A helical minibinder against a DUF488 domain protein

The starting design was an 83-residue minibinder that laid its first and third helices against a DUF488 domain-containing protein from Planctomycetota.

Target: MSVGIKTKSIYDEGTPGEGFRLLVMRRWPRGIRKTRIDEWDRDLSPSLGLLNDWIKKKIHFKEFKKRYVNEMRGSLQRQKIQLLAERAEKETIILLCHEEEDTYCHRKMLKELIDKCR

Starting binder: SRERRDREALYDFAEEMNEILDEAERAGERMSPEEVRRRLMRLVRRYLRVLRRNEERRLQVIELFRDYWEDYLERRRRRRRRR

The predicted pose of the binder on its target:
Amino acid sequence: MSVGIKTKSIYDEGTPGEGFRLLVMRRWPRGIRKTRIDEWDRDLSPSLGLLNDWIKKKIHFKEFKKRYVNEMRGSLQRQKIQLLAERAEKETIILLCHEEEDTYCHRKMLKELIDKCR
Amino acid sequence: SRERRDREALYDFAEEMNEILDEAERAGERMSPEEVRRRLMRLVRRYLRVLRRNEERRLQVIELFRDYWEDYLERRRRRRRRR
């Protein structure tokens, strides 16, 4: 089994034993039962204001990425990211959000931040 | 375990808030903001009782309510401006 940080959509089919399923969304996704995740961490999701600016197309992706990375520099966020980096040495952690693709999703940025703490 | 049950209670709370707000969206002006808030607050009080021994999760219930309520008010304000 490969260990480390993985990303996927919460709407993709899960498999038993795939890893620790960490939901990183501001709000609970529609149509998802509680059994689809192991933990929900809103502190590692974009803030409401940032999410709203992105959804309403008030900012482009470069600005979204810059602001999200800056939000993850908070003391609580850095602490959580460091702990996830340590866990990822020993187990698979799956970062979940609703986007079908990683390209424009904070889960990819979060994975990169966790990987840099290694 | 208690921690697992408490986590799942929080997730149930969030799912039930989604249901209330989806119903409010479908009802439009037939459901007043006061009624929406009343239903959400009944849900908040219920889950604060379920989580009476878990201060961290109780704070999360309150934070979720504030987040969802602010979003509801903002969306309602936008709809009324369009008229």

Helix 1 lay across the target's Trp28 and Trp40, with Lys34 and Arg30 on either side. Helix 3 ran past the target's Arg42, Arg26 and Arg27 toward Lys56. All structures here, and every gain, loss or tie, were computed rather than measured. Each trial was compared with the template, the best design up to that point.

The first replacement was Y11F, in helix 1. The binder's Tyr11 rested against the target's Trp28, Lys34, Ile37, Glu39 and Trp40, and hydrogen-bonded to the Trp40 backbone. The variant was predicted to bind about as well as the template and was not kept. Phenylalanine lost the hydrogen bond but preserved the packing, so the ring probably mattered more than the hydroxyl.

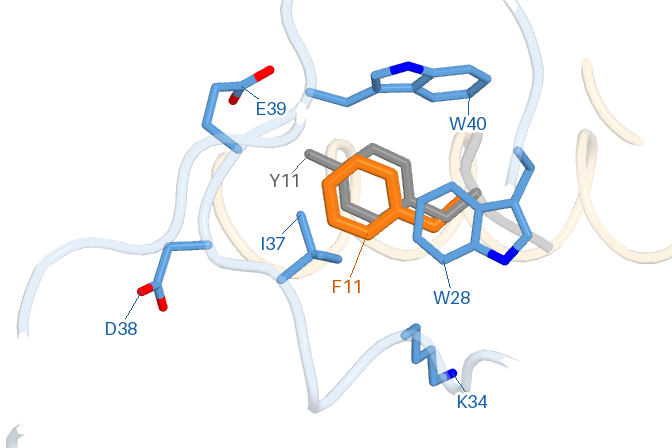
Y11F among the target's Trp28, Lys34, Ile37 and Trp40, with the old side chain gray, the new one orange and target residues blue. The close-ups each come from a single predicted structure, whose polar contacts are dashed; only those that persist from model to model count as bonds in the text.

Next came N18H, D22N, R57K and Y68K. The binder's Asn18 and Tyr68 hydrogen-bonded to the target's Trp28 backbone, while its Asp22 and Arg57 formed salt bridges with Arg30 and Glu39, respectively. Together these replacements greatly weakened predicted binding. No reliable pose emerged, so blame could not be apportioned.

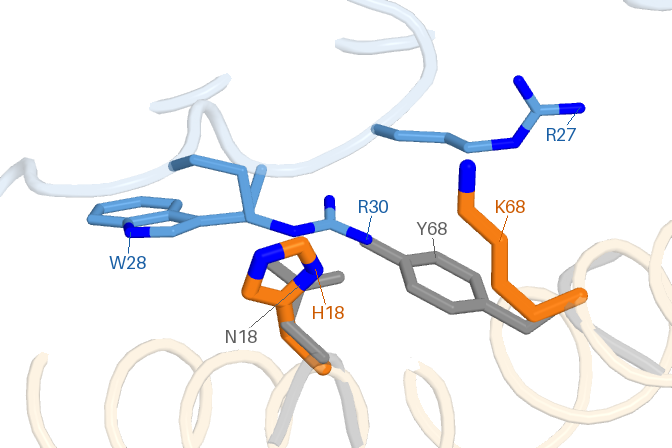
N18H and Y68K, overlaid on the earlier pose, near the target's Arg27, Trp28 and Arg30.

E15M replaced a helix 1 glutamate that only grazed the target's Trp28 and Ile32. The variant was predicted to be the stronger binder and became the template. Met15 packed against Trp28, where a flexible, nonpolar side chain presumably suited the indole ring better than a carboxylate, which is costly to strip of water.

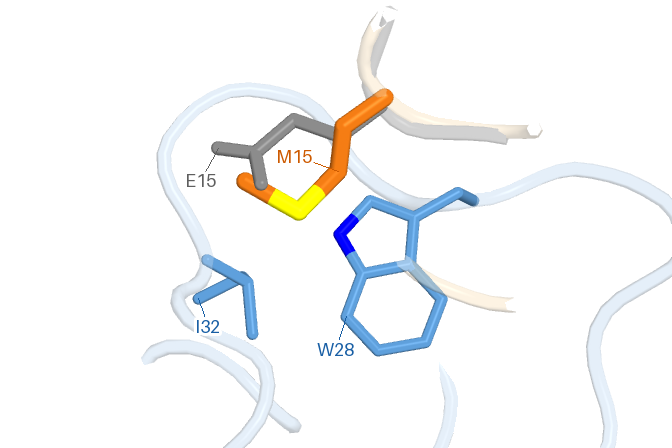
E15M beside the target's Trp28 and Ile32.

A14I and N18S changed the alanine lying against both target tryptophans and the asparagine contacting Trp28 and Arg30. Predicted affinity fell sharply, and the binder could not be placed with confidence. Isoleucine may have crowded the tryptophans, or serine may have been too short to reach the Trp28 backbone.

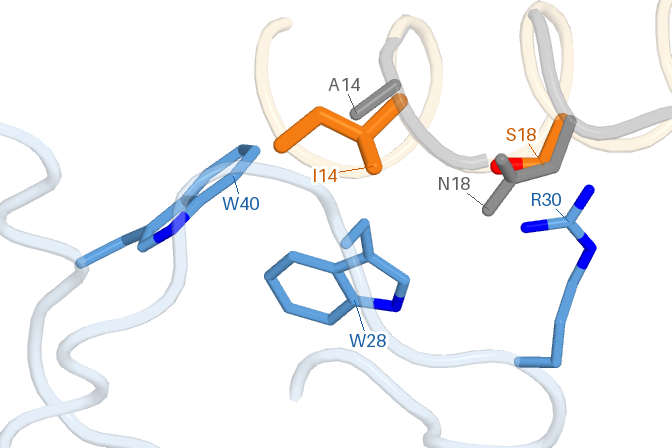
A14I and N18S, overlaid on the earlier pose, with the target's Trp28, Arg30 and Trp40.

Y11H was paired with E70L, at a helix 3 glutamate touching the target's Leu48. The pair severely weakened modelled binding and left no dependable pose. Histidine is smaller and more polar than tyrosine and perhaps suited the tryptophan patch poorly, though its effect was not isolated.

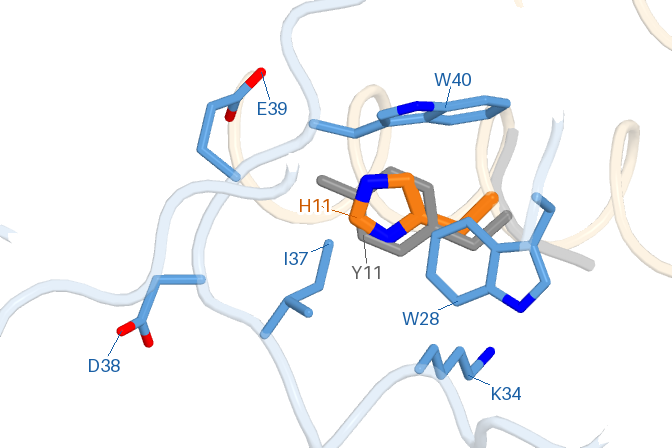
Y11H amid the target's Trp28, Lys34, Ile37 and Trp40.

D71E lengthened a helix 3 aspartate that lay against the target's Arg27 and formed a salt bridge with it. Predicted binding deteriorated. Glu71 kept both interactions, and the binder's Glu63 gained a bridge to Arg42, so the contacts did not explain the loss.

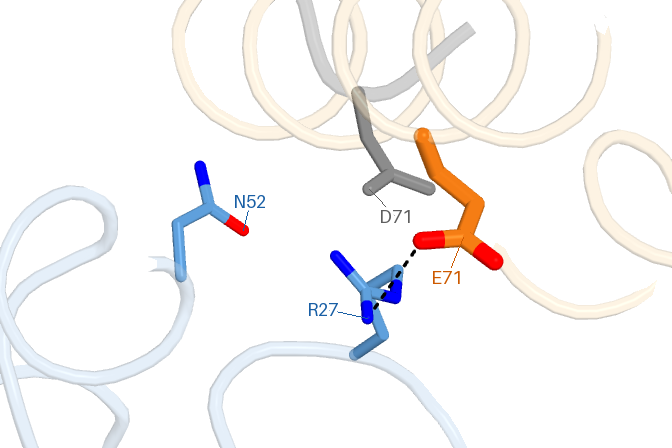
D71E with the target's Arg27 and Asn52.

The next trial combined Y11D, E63M, E70Q and R77M. Besides Tyr11, it altered Glu63, which brushed the target's Arg42, Glu70 against Leu48, and Arg77, which had no lasting contact. The variant was computed to bind far worse than the template, with no credible pose. A small, charged aspartate on a hydrophobic patch was the likeliest of the suspects.

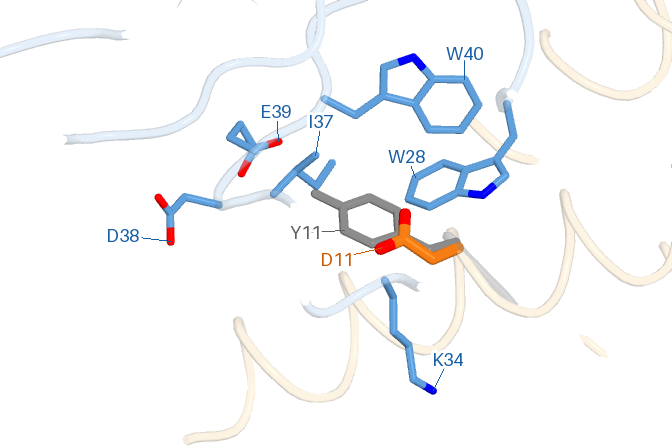
Y11D, overlaid on the earlier pose, near the target's Trp28, Ile37, Glu39 and Trp40.

Y11D was then tried with N18V, replacing the ring against the target's tryptophans and the amide bonded to Trp28 and Arg30. The effect was a drastic weakening of predicted binding, again without a trustworthy pose. Aspartate could not reproduce the ring's packing, nor valine the amide's hydrogen bonds, and both losses may have counted.

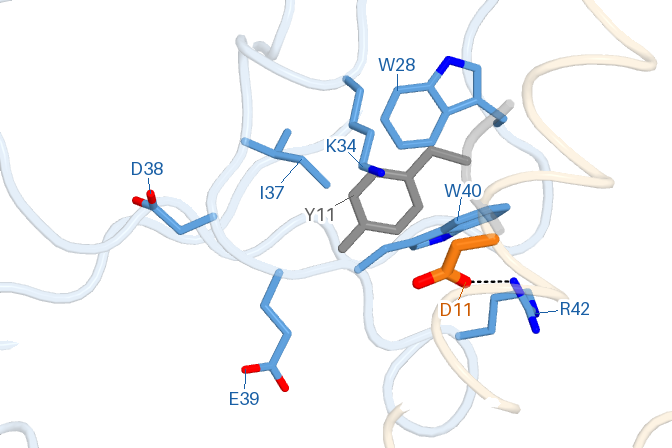
Y11D with the target's Trp28, Lys34, Ile37 and Trp40.

D12N and D67S neutralized two binder aspartates. Asp12 paired with the target's Lys34, and Asp67 with Arg26, Arg27 and Arg42. This variant was expected to be much the weaker binder. Asn12 hardly reached Lys34, and Ser67 touched only Arg27, with a hydrogen bond. New salt bridges elsewhere apparently could not compensate for the charge lost against this basic surface.

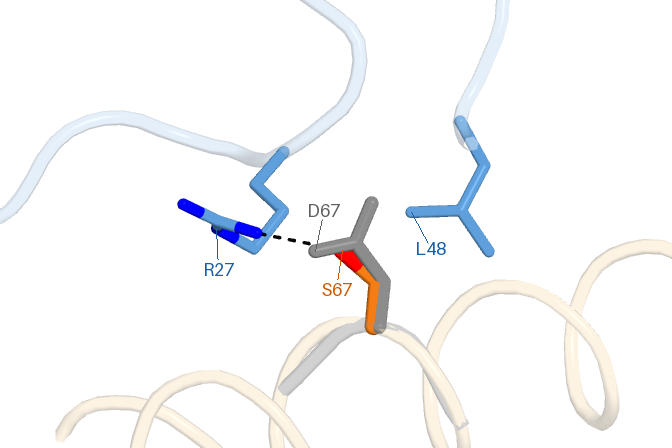
D67S near the target's Arg27 and Leu48, with the old binder overlaid on the new pose.

L64G removed a helix 3 side chain that nestled against the target's Trp40 and Arg42. Modelled affinity dropped steeply. Gly64 scarcely met Arg42, and helix 1 lost some of its contacts with Glu39 and Lys34. Leucine probably supplied essential nonpolar bulk, and glycine may also have loosened the helix.

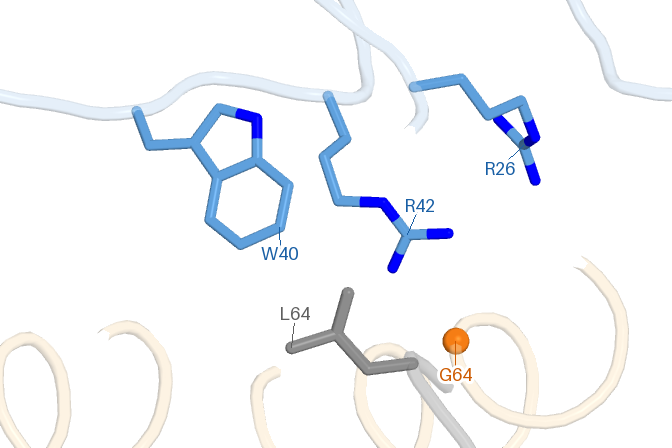
L64G facing the target's Arg26, Trp40 and Arg42.

L10Y, Y11F, E63D and R78E were made together. The binder's Leu10 had no persistent contact, Tyr11 lay on the tryptophans, Glu63 skimmed Arg42, and Arg78 sat near the target's like-charged Lys56. The set improved predicted binding and became the template. Tyr10 packed against Trp40, Phe11 retained the ring contacts, Asp63 bridged to Arg42, and Glu78 removed the repulsion while only grazing Lys56. Y11F alone had been neutral, so the gain probably involved the others, though none was isolated.

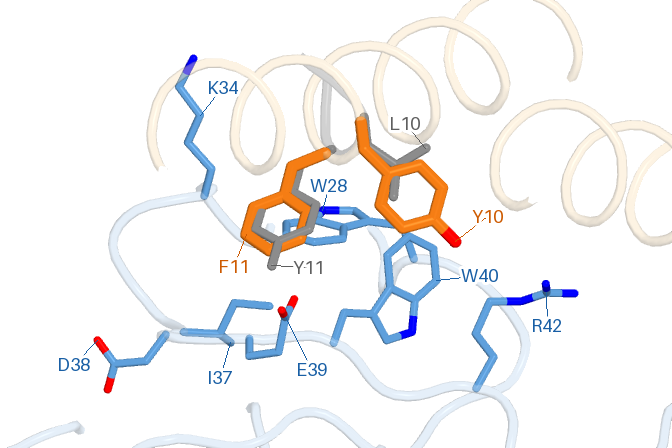
L10Y and Y11F near the target's Trp28, Lys34, Trp40 and Arg42.

N18V was now tested alone. In this template, Asn18 lay against the target's Arg30 and hydrogen-bonded to the Trp28 backbone. Predicted binding suffered. Valine kept the Arg30 contact but lost the hydrogen bond, suggesting that this polar link to the loop was worth having.

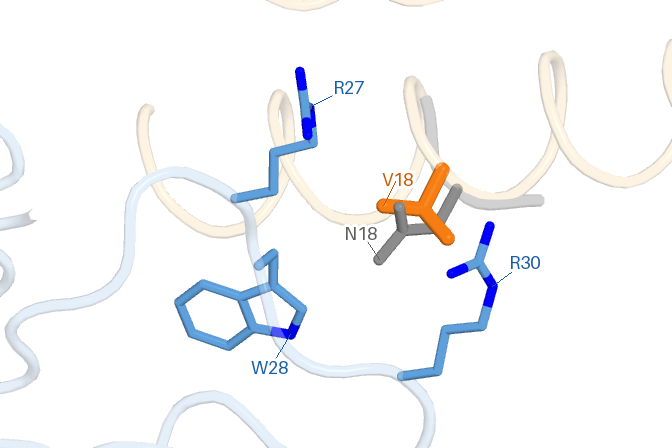
N18V beside the target's Arg27, Trp28 and Arg30.

E8Q, A14T, M15N and R57Y followed. Glu8 touched the target's Lys34, Ala14 both tryptophans and Met15 Trp28, while Arg57 paired with Glu39. The variant was predicted to bind far worse, and no convincing pose was found. Polar groups against the tryptophans and the missing positive charge were both plausible causes.

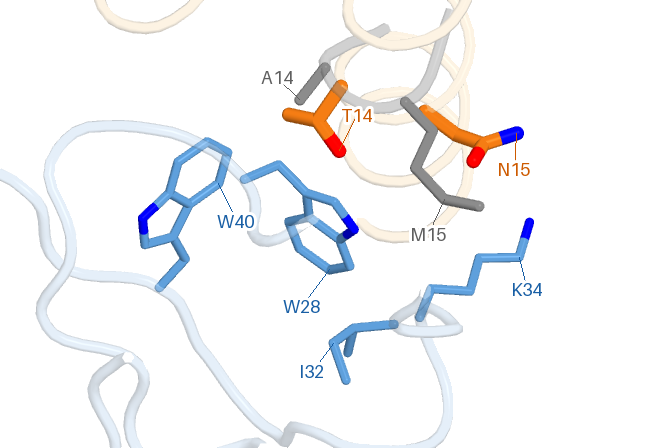
A14T and M15N, overlaid on the earlier pose, near the target's Trp28, Ile32, Lys34 and Trp40.

Another trial combined A14V, L21S, D63E and L64Q. Ala14 and Leu64 both touched the target's Trp40, Asp63 paired with Arg42, and Leu21 made no steady contact. These replacements greatly weakened computed binding. The pose shifted: Val14 traded Trp28 for Arg42, Gln64 left Trp40 and hydrogen-bonded to Arg42, and neither Ser21 nor Glu63 engaged the target. The binder's Tyr10 and Asn18 also lost their links to the tryptophans, possibly because the bulkier valine displaced helix 1.

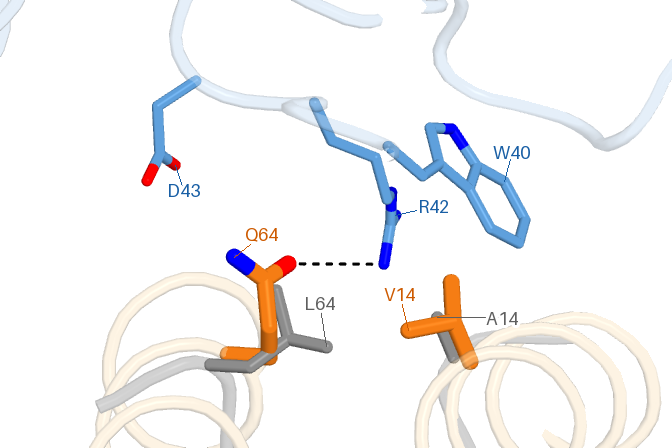
A14V and L64Q near the target's Trp40, Arg42 and Asp43, with the old binder overlaid on the new pose.

R7K, M15Q, R57E and L64A came next. Arg7 hydrogen-bonded to the target's Asp38 backbone, Met15 covered Trp28, Arg57 paired with Glu39, and Leu64 met Trp40 and Arg42. This was predicted to be a far weaker binder. Lys7 bridged to Glu39 instead and Gln15 still reached Trp28, but Glu57 lost its partner and Ala64 left Trp40. The result fitted a need for bulk at position 64, though the charge reversal could also have hurt.

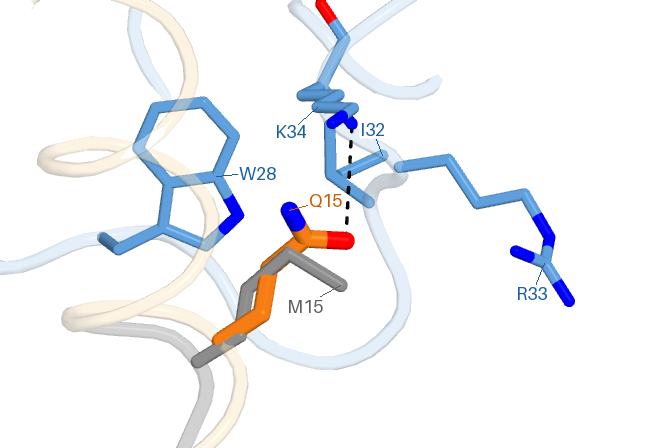
M15Q with the target's Trp28, Ile32, Arg33 and Lys34.

E8S and D12L replaced the helix 1 acids touching the target's Lys34, of which Asp12 made a salt bridge. Predicted affinity held about steady, and the template stayed. Ser8 hydrogen-bonded to the lysine and Leu12 packed against it, perhaps offsetting the lost bridge. That tolerance cast suspicion on D67S in the earlier D12N and D67S pair.

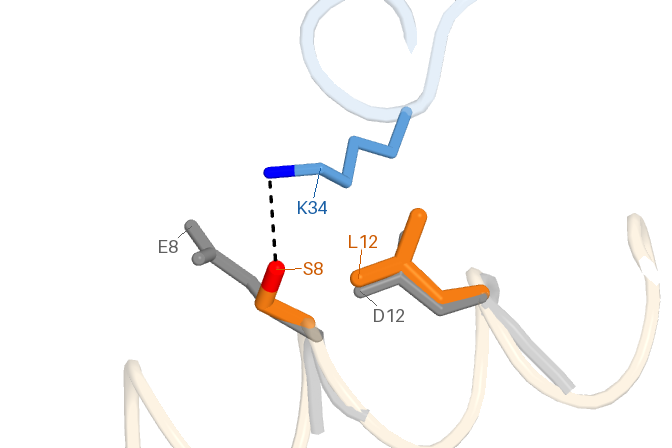
E8S and D12L around the target's Lys34.

E8D and L21E changed the glutamate against the target's Lys34 and a helix 1 leucine with no regular partner. The pair improved predicted binding and became the template. Asp8 still touched Lys34, while Glu21 gained a salt bridge to Arg30, a plausible but unproven source of the gain. In helix 3, Asp71 picked up Leu48 and Asn52, although Tyr68 lost its hydrogen bond to Trp28 and Glu74 its bridge to Lys56.

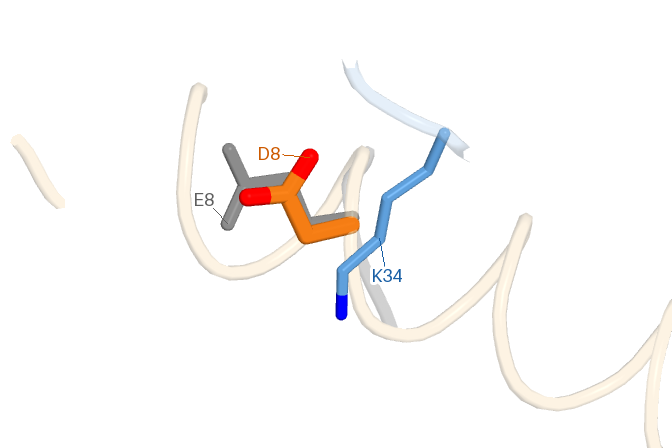
E8D next to the target's Lys34.

E74I replaced a helix 3 glutamate that by then had no stable contact. Predicted binding was essentially unchanged, and the replacement was not kept. Ile74 only skimmed the target's Leu48, Asn52 and Lys56, probably burying too little to help, and Asp71 lost its hydrogen bond to Asn52.

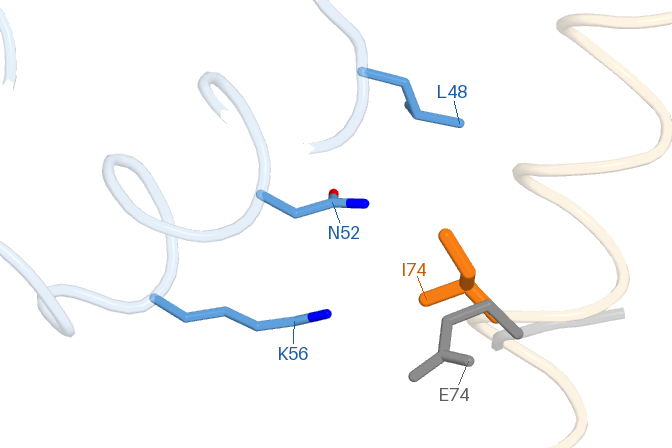
E74I near the target's Leu48, Asn52 and Lys56.

The best design overall carried E8D, L10Y, Y11F, E15M, L21E, E63D and R78E. It was predicted to bind far better than the start, with a confidently modelled interface in which Glu78 now bridged to the target's Lys56.

Final binder: SRERRDRDAYFDFAMEMNEIEDEAERAGERMSPEEVRRRLMRLVRRYLRVLRRNEERRLQVIDLFRDYWEDYLERRRERRRRR

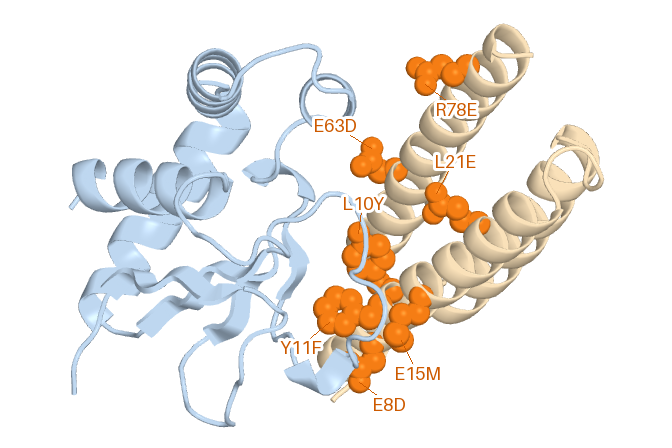
The final complex, with the target pale blue, the binder pale orange and the side chains that differ from the start as orange spheres.

The predictions favored, above all, nonpolar cover for the target's Trp28 and Trp40: phenylalanine or tyrosine at binder position 11, methionine at 15 and leucine at 64. Alanine at 14 and tyrosine at 10 completed that patch, though neither was tested alone. Asparagine at 18 was preferred, probably for its bond to the Trp28 backbone.

Around this core, the predictions favored acids facing the target's basic residues: binder positions 21 and 22 toward Arg30, 63 and 67 toward Arg42 and Arg26, 78 toward Lys56, and aspartate rather than glutamate at 71 toward Arg27. The binder's Arg7 and Arg57 served the target's Asp38 and Glu39, while positions 8, 12 and 74 allowed some latitude. The clearest thing to avoid was stripping the side chain from 64. Histidine or aspartate at 11, branched residues at 14 and loss of charge at 67 also looked unfavorable, although each was seen only alongside other replacements.